# Changing an antibody Fv against an antibiotic biosynthesis monooxygenase

The target, an antibiotic biosynthesis monooxygenase from Alphaproteobacteria: MLIIAGHFKVPPTRRQAFVDAHADLVERARAYPGCLDLSISEDPFDQSRVNMVELWESEAVLNAWRKISNPPKTGIELQDEHVQKHLISHSGPPF

The starting Fv (heavy chain H: and light chain L:, each numbered sequentially, with target residues left unprefixed): VH: QVQLQESGPGLVKPSQTLSLTCTVSGGSITDSNYSWSWIRQPPGKGLEWIGVIDHRGRTFYSPSLKSRVSISWDTSKNQFSLKLSSVTPADTAVYYCARDDVTSPALKLDYWGQGTMVTVSS VL: QSALTQPPSVSGTPGQSVTISCAGANNDVGKYTYISWYQQLPGTAPKLMIYKTSTRPSGIPDRFSGSKSGNTASLTISGLQAEDEADYYCASENVEEAAVFGTGTKLTVL

The two are predicted to dock like this:
């Protein structure tokens, strides 16, 4: 199990168009077998910030998804990217 | 086919609030493809971007003016408005409204009003 | 102060080509990914000439072209005509300031 999580920045004047352009990708990813969660969302406090999280059953599933994902070609360049893949050693209830 | 027209007082006294309205015709200000901007130009000087209101009514402002500027809209009249508080003679300018086509990944101010001159003087 | 710097003036003769430059304050084009260009004839509102660095909107003559080389964007006007005499502004967006205009360039046709 792995998580891809973090944030990046886009101009505030383009952020909503960026996030909206990913609606189809998010919907298809959430329906893909072995995608446990995926979100791309506007940060409510920093007008330039976009937050993302992806949770996948395995790297093999993620790699298979990436071959067919067809992400939107927005043309909006990402800045200050702080996105990392983490291999999950343990998963369970938060408390 | 889209037309923008600025309106408001041409003379404002120092320390008062400058208030302008842009009337949009031939298109809707709630159309998700567009956002709506104010720009100003002091006499003989360059263009200065003031701020924008998007199709959900959210606003973003130039950092240099953020403390004094407010942009709002009246969707029933298809209008958006600028208020600039605590004005000084340095706020004397031609004020433009313009449409930003947000389907472009880049700034695209494709339609402008003709501009309205606002003089700040005693 | 503007983070986008333009020469204050350029000049050319009819039929020639002129180029107007637009550079970031630190020549850091990474902060300003795309450039748009606006023409302002005397006493009129600005008119969009180029967006997304090199794309002409419908109705703009193909003698107006935009490009980017390194940290500098350029507007090139070929086949210069008397009616091209105007002020020209570049503009862009970044994560800090949303949108900004360049310092402006007066084009004189001699």

All structures and shifts in binding were predicted by computation, and none was confirmed by measurement.

## Round 1

L:Ala98→Pro was, in sum, predicted to be neutral, and the starting design remained the incumbent. The alanine in CDR-L3 had grazed Pro12 and Thr13 in a target loop, and proline settled against Pro12. Losses elsewhere, including the hydrogen bond from L:Glu93 to Thr13, may have offset that gain.

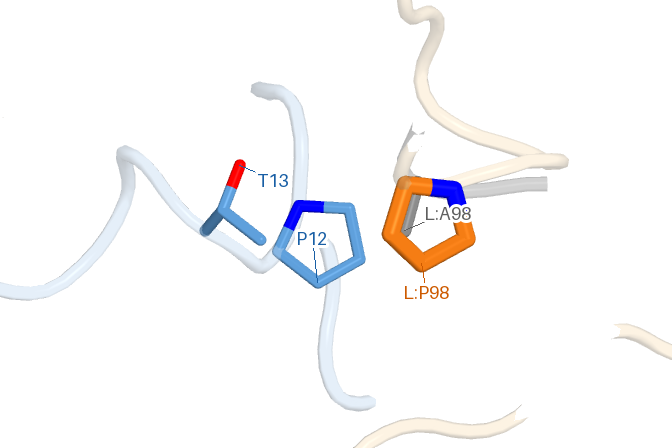
L:Ala98→Pro is shown with the old side chain in gray, the new in orange, and target Pro12 and Thr13 in blue. Dashes in these pictures mark polar contacts in a single prediction; the discussion ignores those that don't recur across predictions.

## Round 2

Assessed for binding, H:Arg56→Lys + L:Tyr32→Phe + L:Tyr34→Ser was predicted to be stronger and became the incumbent. H:Lys56 gave up the arginine's salt bridge to Asp20 and its contact with Gln16. L:Ser34 lacked the tyrosine's hydrogen bond to the Gly75 backbone, and L:Phe32 only brushed Glu77.

These local effects did not explain the gain. New contacts elsewhere, a backbone hydrogen bond between H:Ser32 and Gln16 and packing between L:Thr33 and Ile76, may have helped, but no single change could be credited.

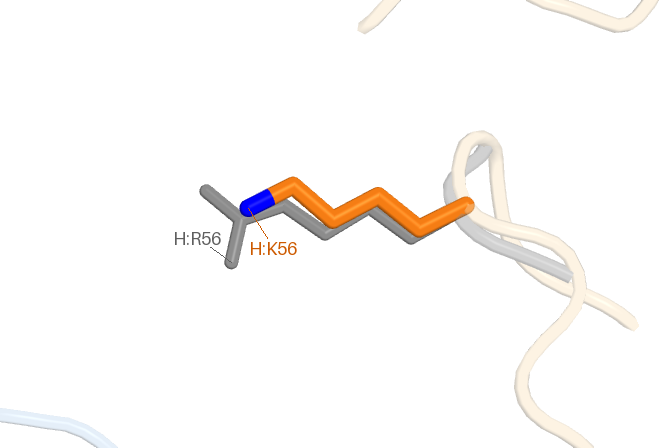
H:Arg56→Lys is shown with the old binder laid onto the new pose and no target residue near enough to draw.

## Round 3

Carrying L:Glu93→Asp, the Fv was predicted to be a weaker binder, and the change was dropped. Aspartate kept the salt bridge to Arg14, the hydrogen bond to Thr13 and the contact with Pro11, but no longer lay against Arg14. L:Val95 also lost Pro11. Glutamate's extra methylene apparently supplied a fit that charge alone could not.

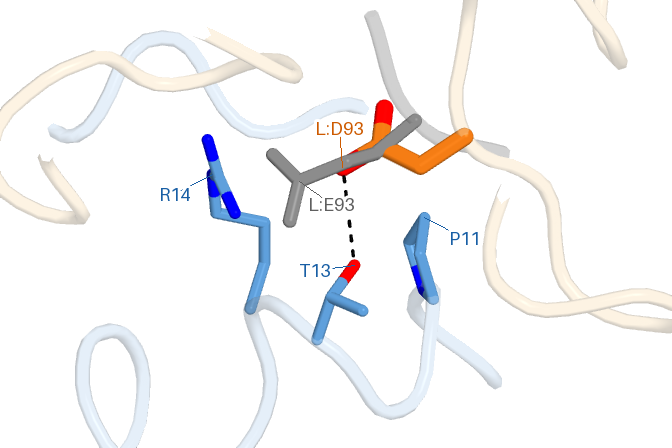
L:Glu93→Asp is shown beside target Pro11, Thr13 and Arg14.

## Round 4

When H:Phe60→Leu + H:Ala106→Tyr + L:Glu96→Phe was introduced, predicted binding was greatly weakened, so the incumbent stayed. H:Leu60 added Thr13 and Gln47 to the phenylalanine's contact with Pro12. H:Tyr106 reached Pro11 and hydrogen-bonded to the Glu77 backbone, while L:Phe96 lost a faint contact with Gln79. However, the pose shifted, parting H:Trp49 from Thr13 and L:Thr33 from Ile76. The new contacts may have come at the expense of the overall fit.

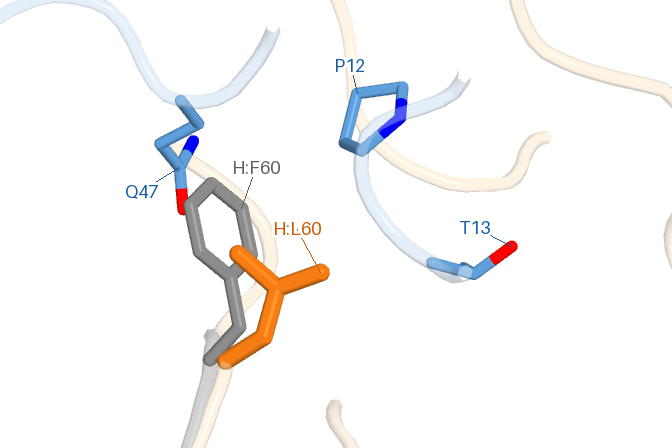
H:Phe60→Leu is shown near target Pro12, Thr13 and Gln47, with the old binder laid onto the new pose.

## Round 5

The H:Thr59→Leu + H:Pro105→Val + L:Gly30→Ala variant was expected to bind more weakly and was set aside. H:Leu59 kept the backbone hydrogen bond to Gln47, and L:Ala30 still skimmed Glu77. H:Val105 rested against Ala17 and Thr74, which proline had scarcely reached, while L:Ala98 lost its packing with Pro12. The contacts did not reveal which change was costly.

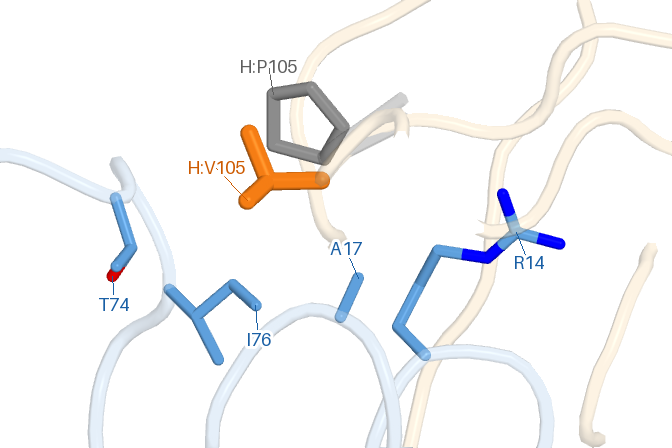
H:Pro105→Val is shown among target Arg14, Ala17, Thr74 and Ile76.

## Round 6

With H:Phe60→Leu + H:Thr103→Ser + L:Asn94→Gly, the modelled hold on the target loosened sharply, and the incumbent stood. H:Leu60 again met Pro12, Thr13 and Gln47. Position H:103 had no lasting contact before or after, and L:94 only marginal ones. As in round 4, the pose moved, H:Trp49 left Thr13 and H:Ser32 lost its bond to Gln16. Glycine may have made CDR-L3 more flexible, but its effect was not isolated.

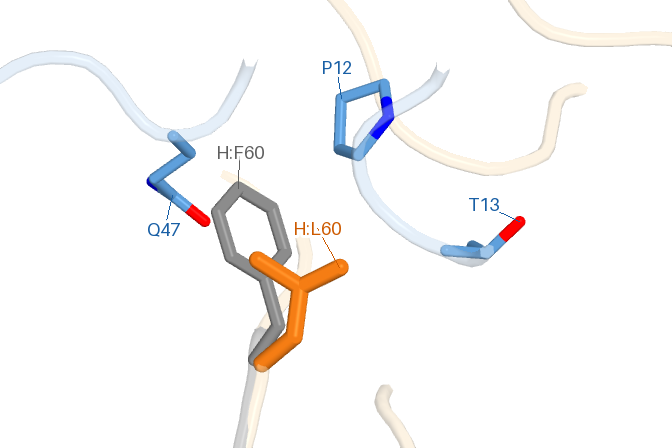
H:Phe60→Leu appears beside target Pro12, Thr13 and Gln47, with the old binder superposed on the new pose.

## Round 7

H:Pro105→Leu amounted to a predicted improvement and was carried forward. At this CDR-H3 position, proline had only skirted Arg14, Ala17, Thr74 and Ile76. Leucine nestled against Ala17, in a helix, and Thr74, in a loop, and H:Phe60 picked up Thr13 and Gln47. The longer hydrophobic side chain plausibly filled the space between helix and loop better.

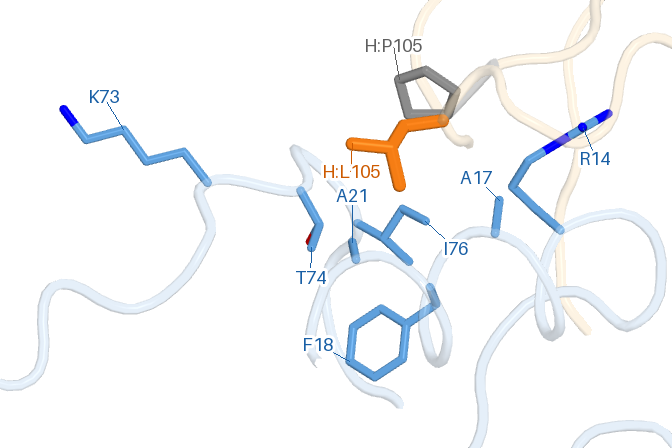
H:Pro105→Leu is shown among target Arg14, Ala17, Phe18, Ala21, Lys73, Thr74 and Ile76.

## Round 8

The binding computed for H:Ser35→Ala + H:Leu105→Pro + L:Ser34→Tyr was far weaker than the incumbent's, and the variant was discarded. H:Pro105 traded Ala17 and Thr74 for Gly75 and Ile76, L:Tyr34 restored the hydrogen bond to the Gly75 backbone, and H:35 stayed out of contact. Both H:Trp49 and H:Phe60 lost Thr13. Contacts around Gly75 seemed a poor substitute for those given up.

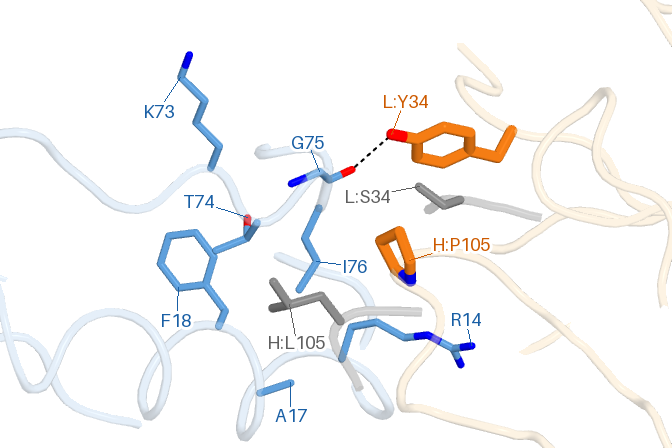
H:Leu105→Pro and L:Ser34→Tyr are shown with target Arg14, Ala17, Phe18 and Lys73 through Ile76.

## Round 9

Carrying H:Phe60→Leu alone, the Fv was predicted to be a stronger binder and became the incumbent. This CDR-H2 leucine kept Pro12 and Thr13 and released Gln47, so added contact did not explain the gain. A smaller aliphatic side chain may sit more easily against that loop. The same change had appeared in the losing variants of rounds 4 and 6, which suggested that its companion changes, or the proline then at H:105, had been the problem.

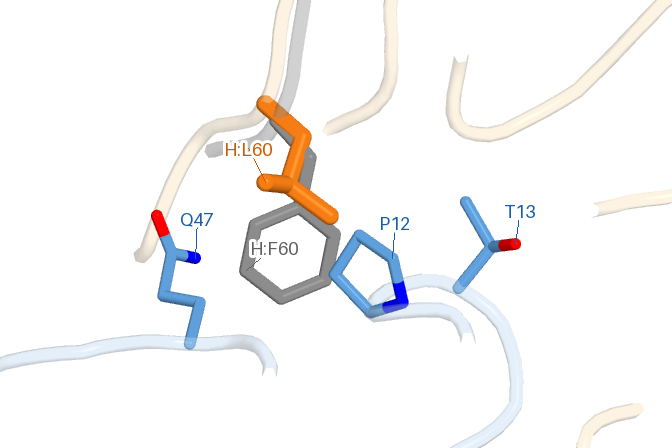
H:Phe60→Leu is shown beside target Pro12, Thr13 and Gln47.

## Round 10

When H:Ser32→Glu + H:Leu60→Ile + L:Glu96→Gln was introduced, predicted binding was essentially unchanged, and the incumbent was retained. H:Glu32 kept the backbone hydrogen bond to Gln16, and H:Ile60 covered Pro12 and Thr13 as leucine had, as might be expected of its isomer. L:Gln96 and L:Lys31 lost touch with Gln79 at no evident net cost.

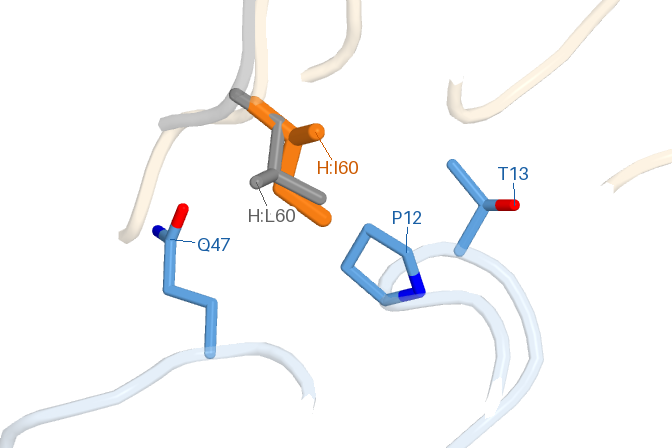
H:Leu60→Ile is shown beside target Pro12, Thr13 and Gln47.

## Round 11

The H:Ser104→Arg variant was expected to bind far more weakly and was not kept. The backbone hydrogen bond to Arg14 survived, and the lost contact between L:Lys31 and Gln79 had been tolerated in round 10, so the contacts did not account for the drop. A bulky cation beside Arg14 may have brought repulsion or crowding.

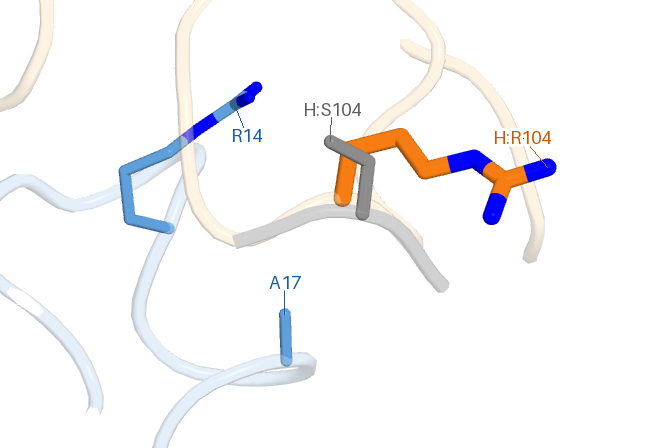
H:Ser104→Arg is shown near target Arg14 and Ala17.

## Round 12

With H:Leu105→Pro + L:Asp28→Asn + L:Val95→Ser, the modelled grip loosened, leaving the incumbent in place. H:Pro105 again left Ala17 and Thr74 for Gly75 and Ile76, and L:28 remained off the interface. L:Ser95 exchanged valine's packing across Lys9, Val10, Pro11 and Gln79 for a backbone hydrogen bond to Gln47. The pose shifted, and the H:Arg58 salt bridge switched from Glu42 to Asp20. Lost hydrophobic contact at either H:105 or L:95 could have been responsible.

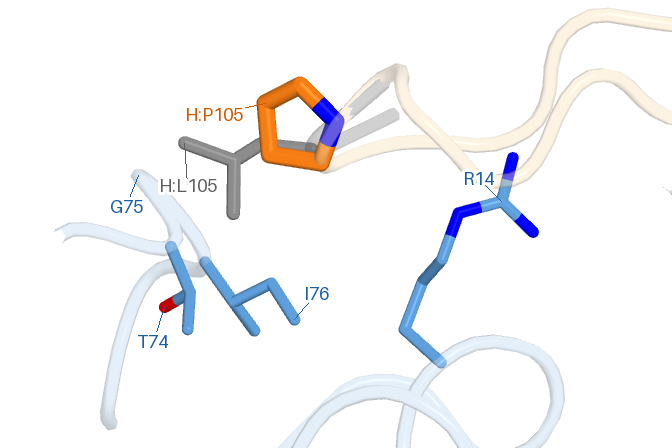
H:Leu105→Pro is shown near target Arg14, Thr74, Gly75 and Ile76, with the old binder laid onto the new pose.

## Round 13

H:Ser104→Tyr + H:Leu105→Ser + L:Lys31→Phe added up to a large predicted setback and was dropped. H:Tyr104 lost the backbone hydrogen bond to Arg14, and H:Ser105 lay against Gly75 and Ile76 instead of Ala17 and Thr74. L:Phe31 replaced packing against Gln79 with a backbone hydrogen bond. L:Thr33 gained Glu77 but lost Pro11. Disruption of CDR-H3 was a plausible cause, though the changes were not separated.

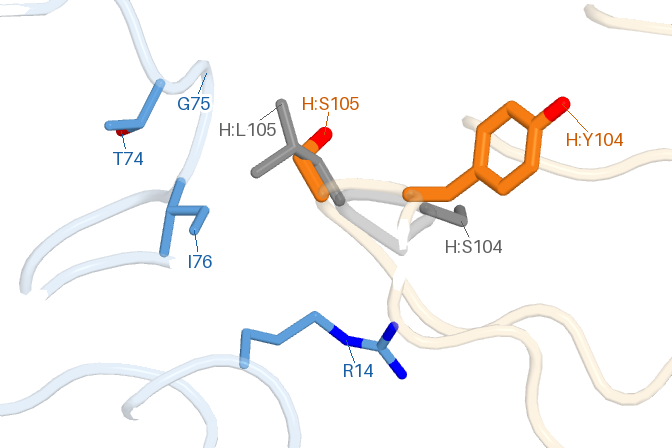
H:Leu105→Ser and H:Ser104→Tyr are shown near target Arg14, Thr74, Gly75 and Ile76, with the old binder superposed on the new pose.

## Round 14

Assessed for binding, H:Asp100→His was predicted to be far weaker, and the incumbent stayed. The CDR-H3 aspartate had formed a salt bridge with Arg14, whereas histidine merely leaned on Thr13. H:Trp49 also lost Thr13, and H:Arg58 its salt bridge to Glu42. This lone change suggested that Arg14 needs a carboxylate here, which a largely neutral imidazole cannot replace.

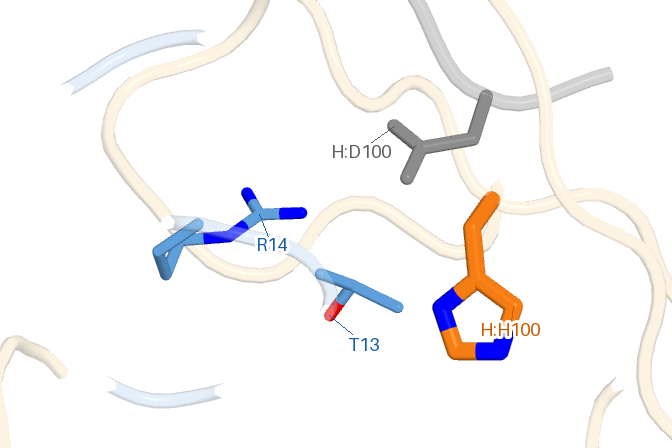
H:Asp100→His is shown beside target Thr13 and Arg14.

## Round 15

Carrying L:Gly30→Lys, the Fv was predicted to bind no differently, and the change was not adopted. The CDR-L1 glycine had just brushed Glu77, and lysine found no stable partner. The position probably lay far enough out on the rim to accommodate a long side chain.

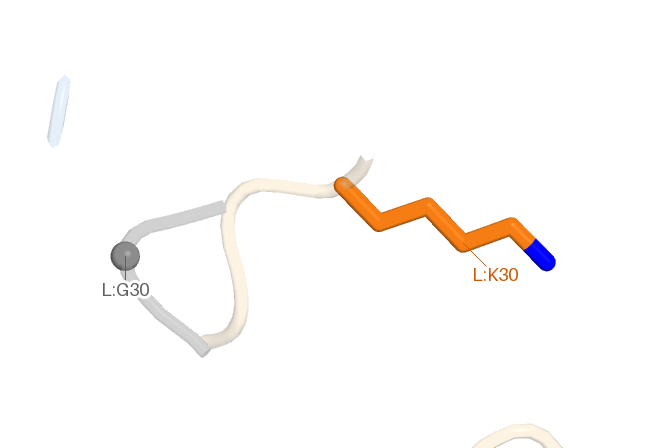
L:Gly30→Lys is shown with the old binder laid onto the new pose and no target residue near enough to draw.

## Round 16

When H:Leu105→Pro + H:Leu107→Val + L:Asn94→Glu was introduced, predicted binding was much weakened, and the variant was rejected. H:Pro105 met Ile76 in place of Ala17 and Thr74, while H:107 and L:94 still made only glancing contacts. The pose shifted, again taking H:Arg58 from Glu42 to Asp20. Like the shifted variants of rounds 4, 6 and 12, this one paired H:Leu60 with H:Pro105, hinting that the two positions were coupled, although other changes were always present.

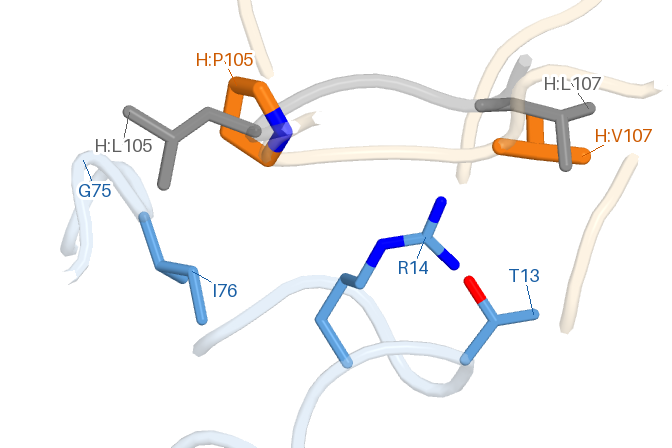
H:Leu105→Pro and H:Leu107→Val are shown near target Thr13, Arg14, Gly75 and Ile76, with the old binder superposed on the new pose.

## What the predictions favored

The best design was that of round 9, predicted to bind far better than the start and with a confidently modelled interface. It carried H:Arg56→Lys + H:Phe60→Leu + H:Pro105→Leu + L:Tyr32→Phe + L:Tyr34→Ser.

Its sequence: VH: QVQLQESGPGLVKPSQTLSLTCTVSGGSITDSNYSWSWIRQPPGKGLEWIGVIDHKGRTLYSPSLKSRVSISWDTSKNQFSLKLSSVTPADTAVYYCARDDVTSLALKLDYWGQGTMVTVSS VL: QSALTQPPSVSGTPGQSVTISCAGANNDVGKFTSISWYQQLPGTAPKLMIYKTSTRPSGIPDRFSGSKSGNTASLTISGLQAEDEADYYCASENVEEAAVFGTGTKLTVL

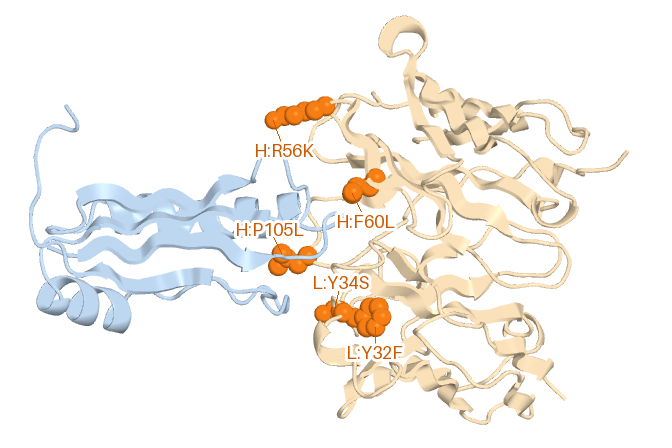
The final complex is shown with the target in pale blue, the binder in pale orange and the side chains that differ from the start as orange spheres.

The predictions favored a binder built around the target loop from Val10 to Arg14. Arg14 was best served by acidic partners, H:Asp100 and L:Glu93, the latter with glutamate's full length, and by backbone hydrogen bonds with H:Asp101 and the small H:Ser104.

Hydrophobic side chains surrounded this core: H:Trp49 on Thr13, leucine or probably isoleucine at H:60 on Pro12 and Thr13, L:Val95 along Lys9 to Pro11, and H:Leu105 spanning Ala17 and Thr74. Polar contacts completed the site, from H:Ser32 and H:His55 to Gln16, H:Arg58 to Glu42 and H:Thr59 to Gln47.

The predictions argued against removing the charge at H:100, shortening the acid at L:93, and placing arginine at H:104 or proline at H:105. Less directly, they also disfavored serine at L:95 or H:105, and gaining contacts around Gly75 at the expense of Thr13, Ala17 and Thr74.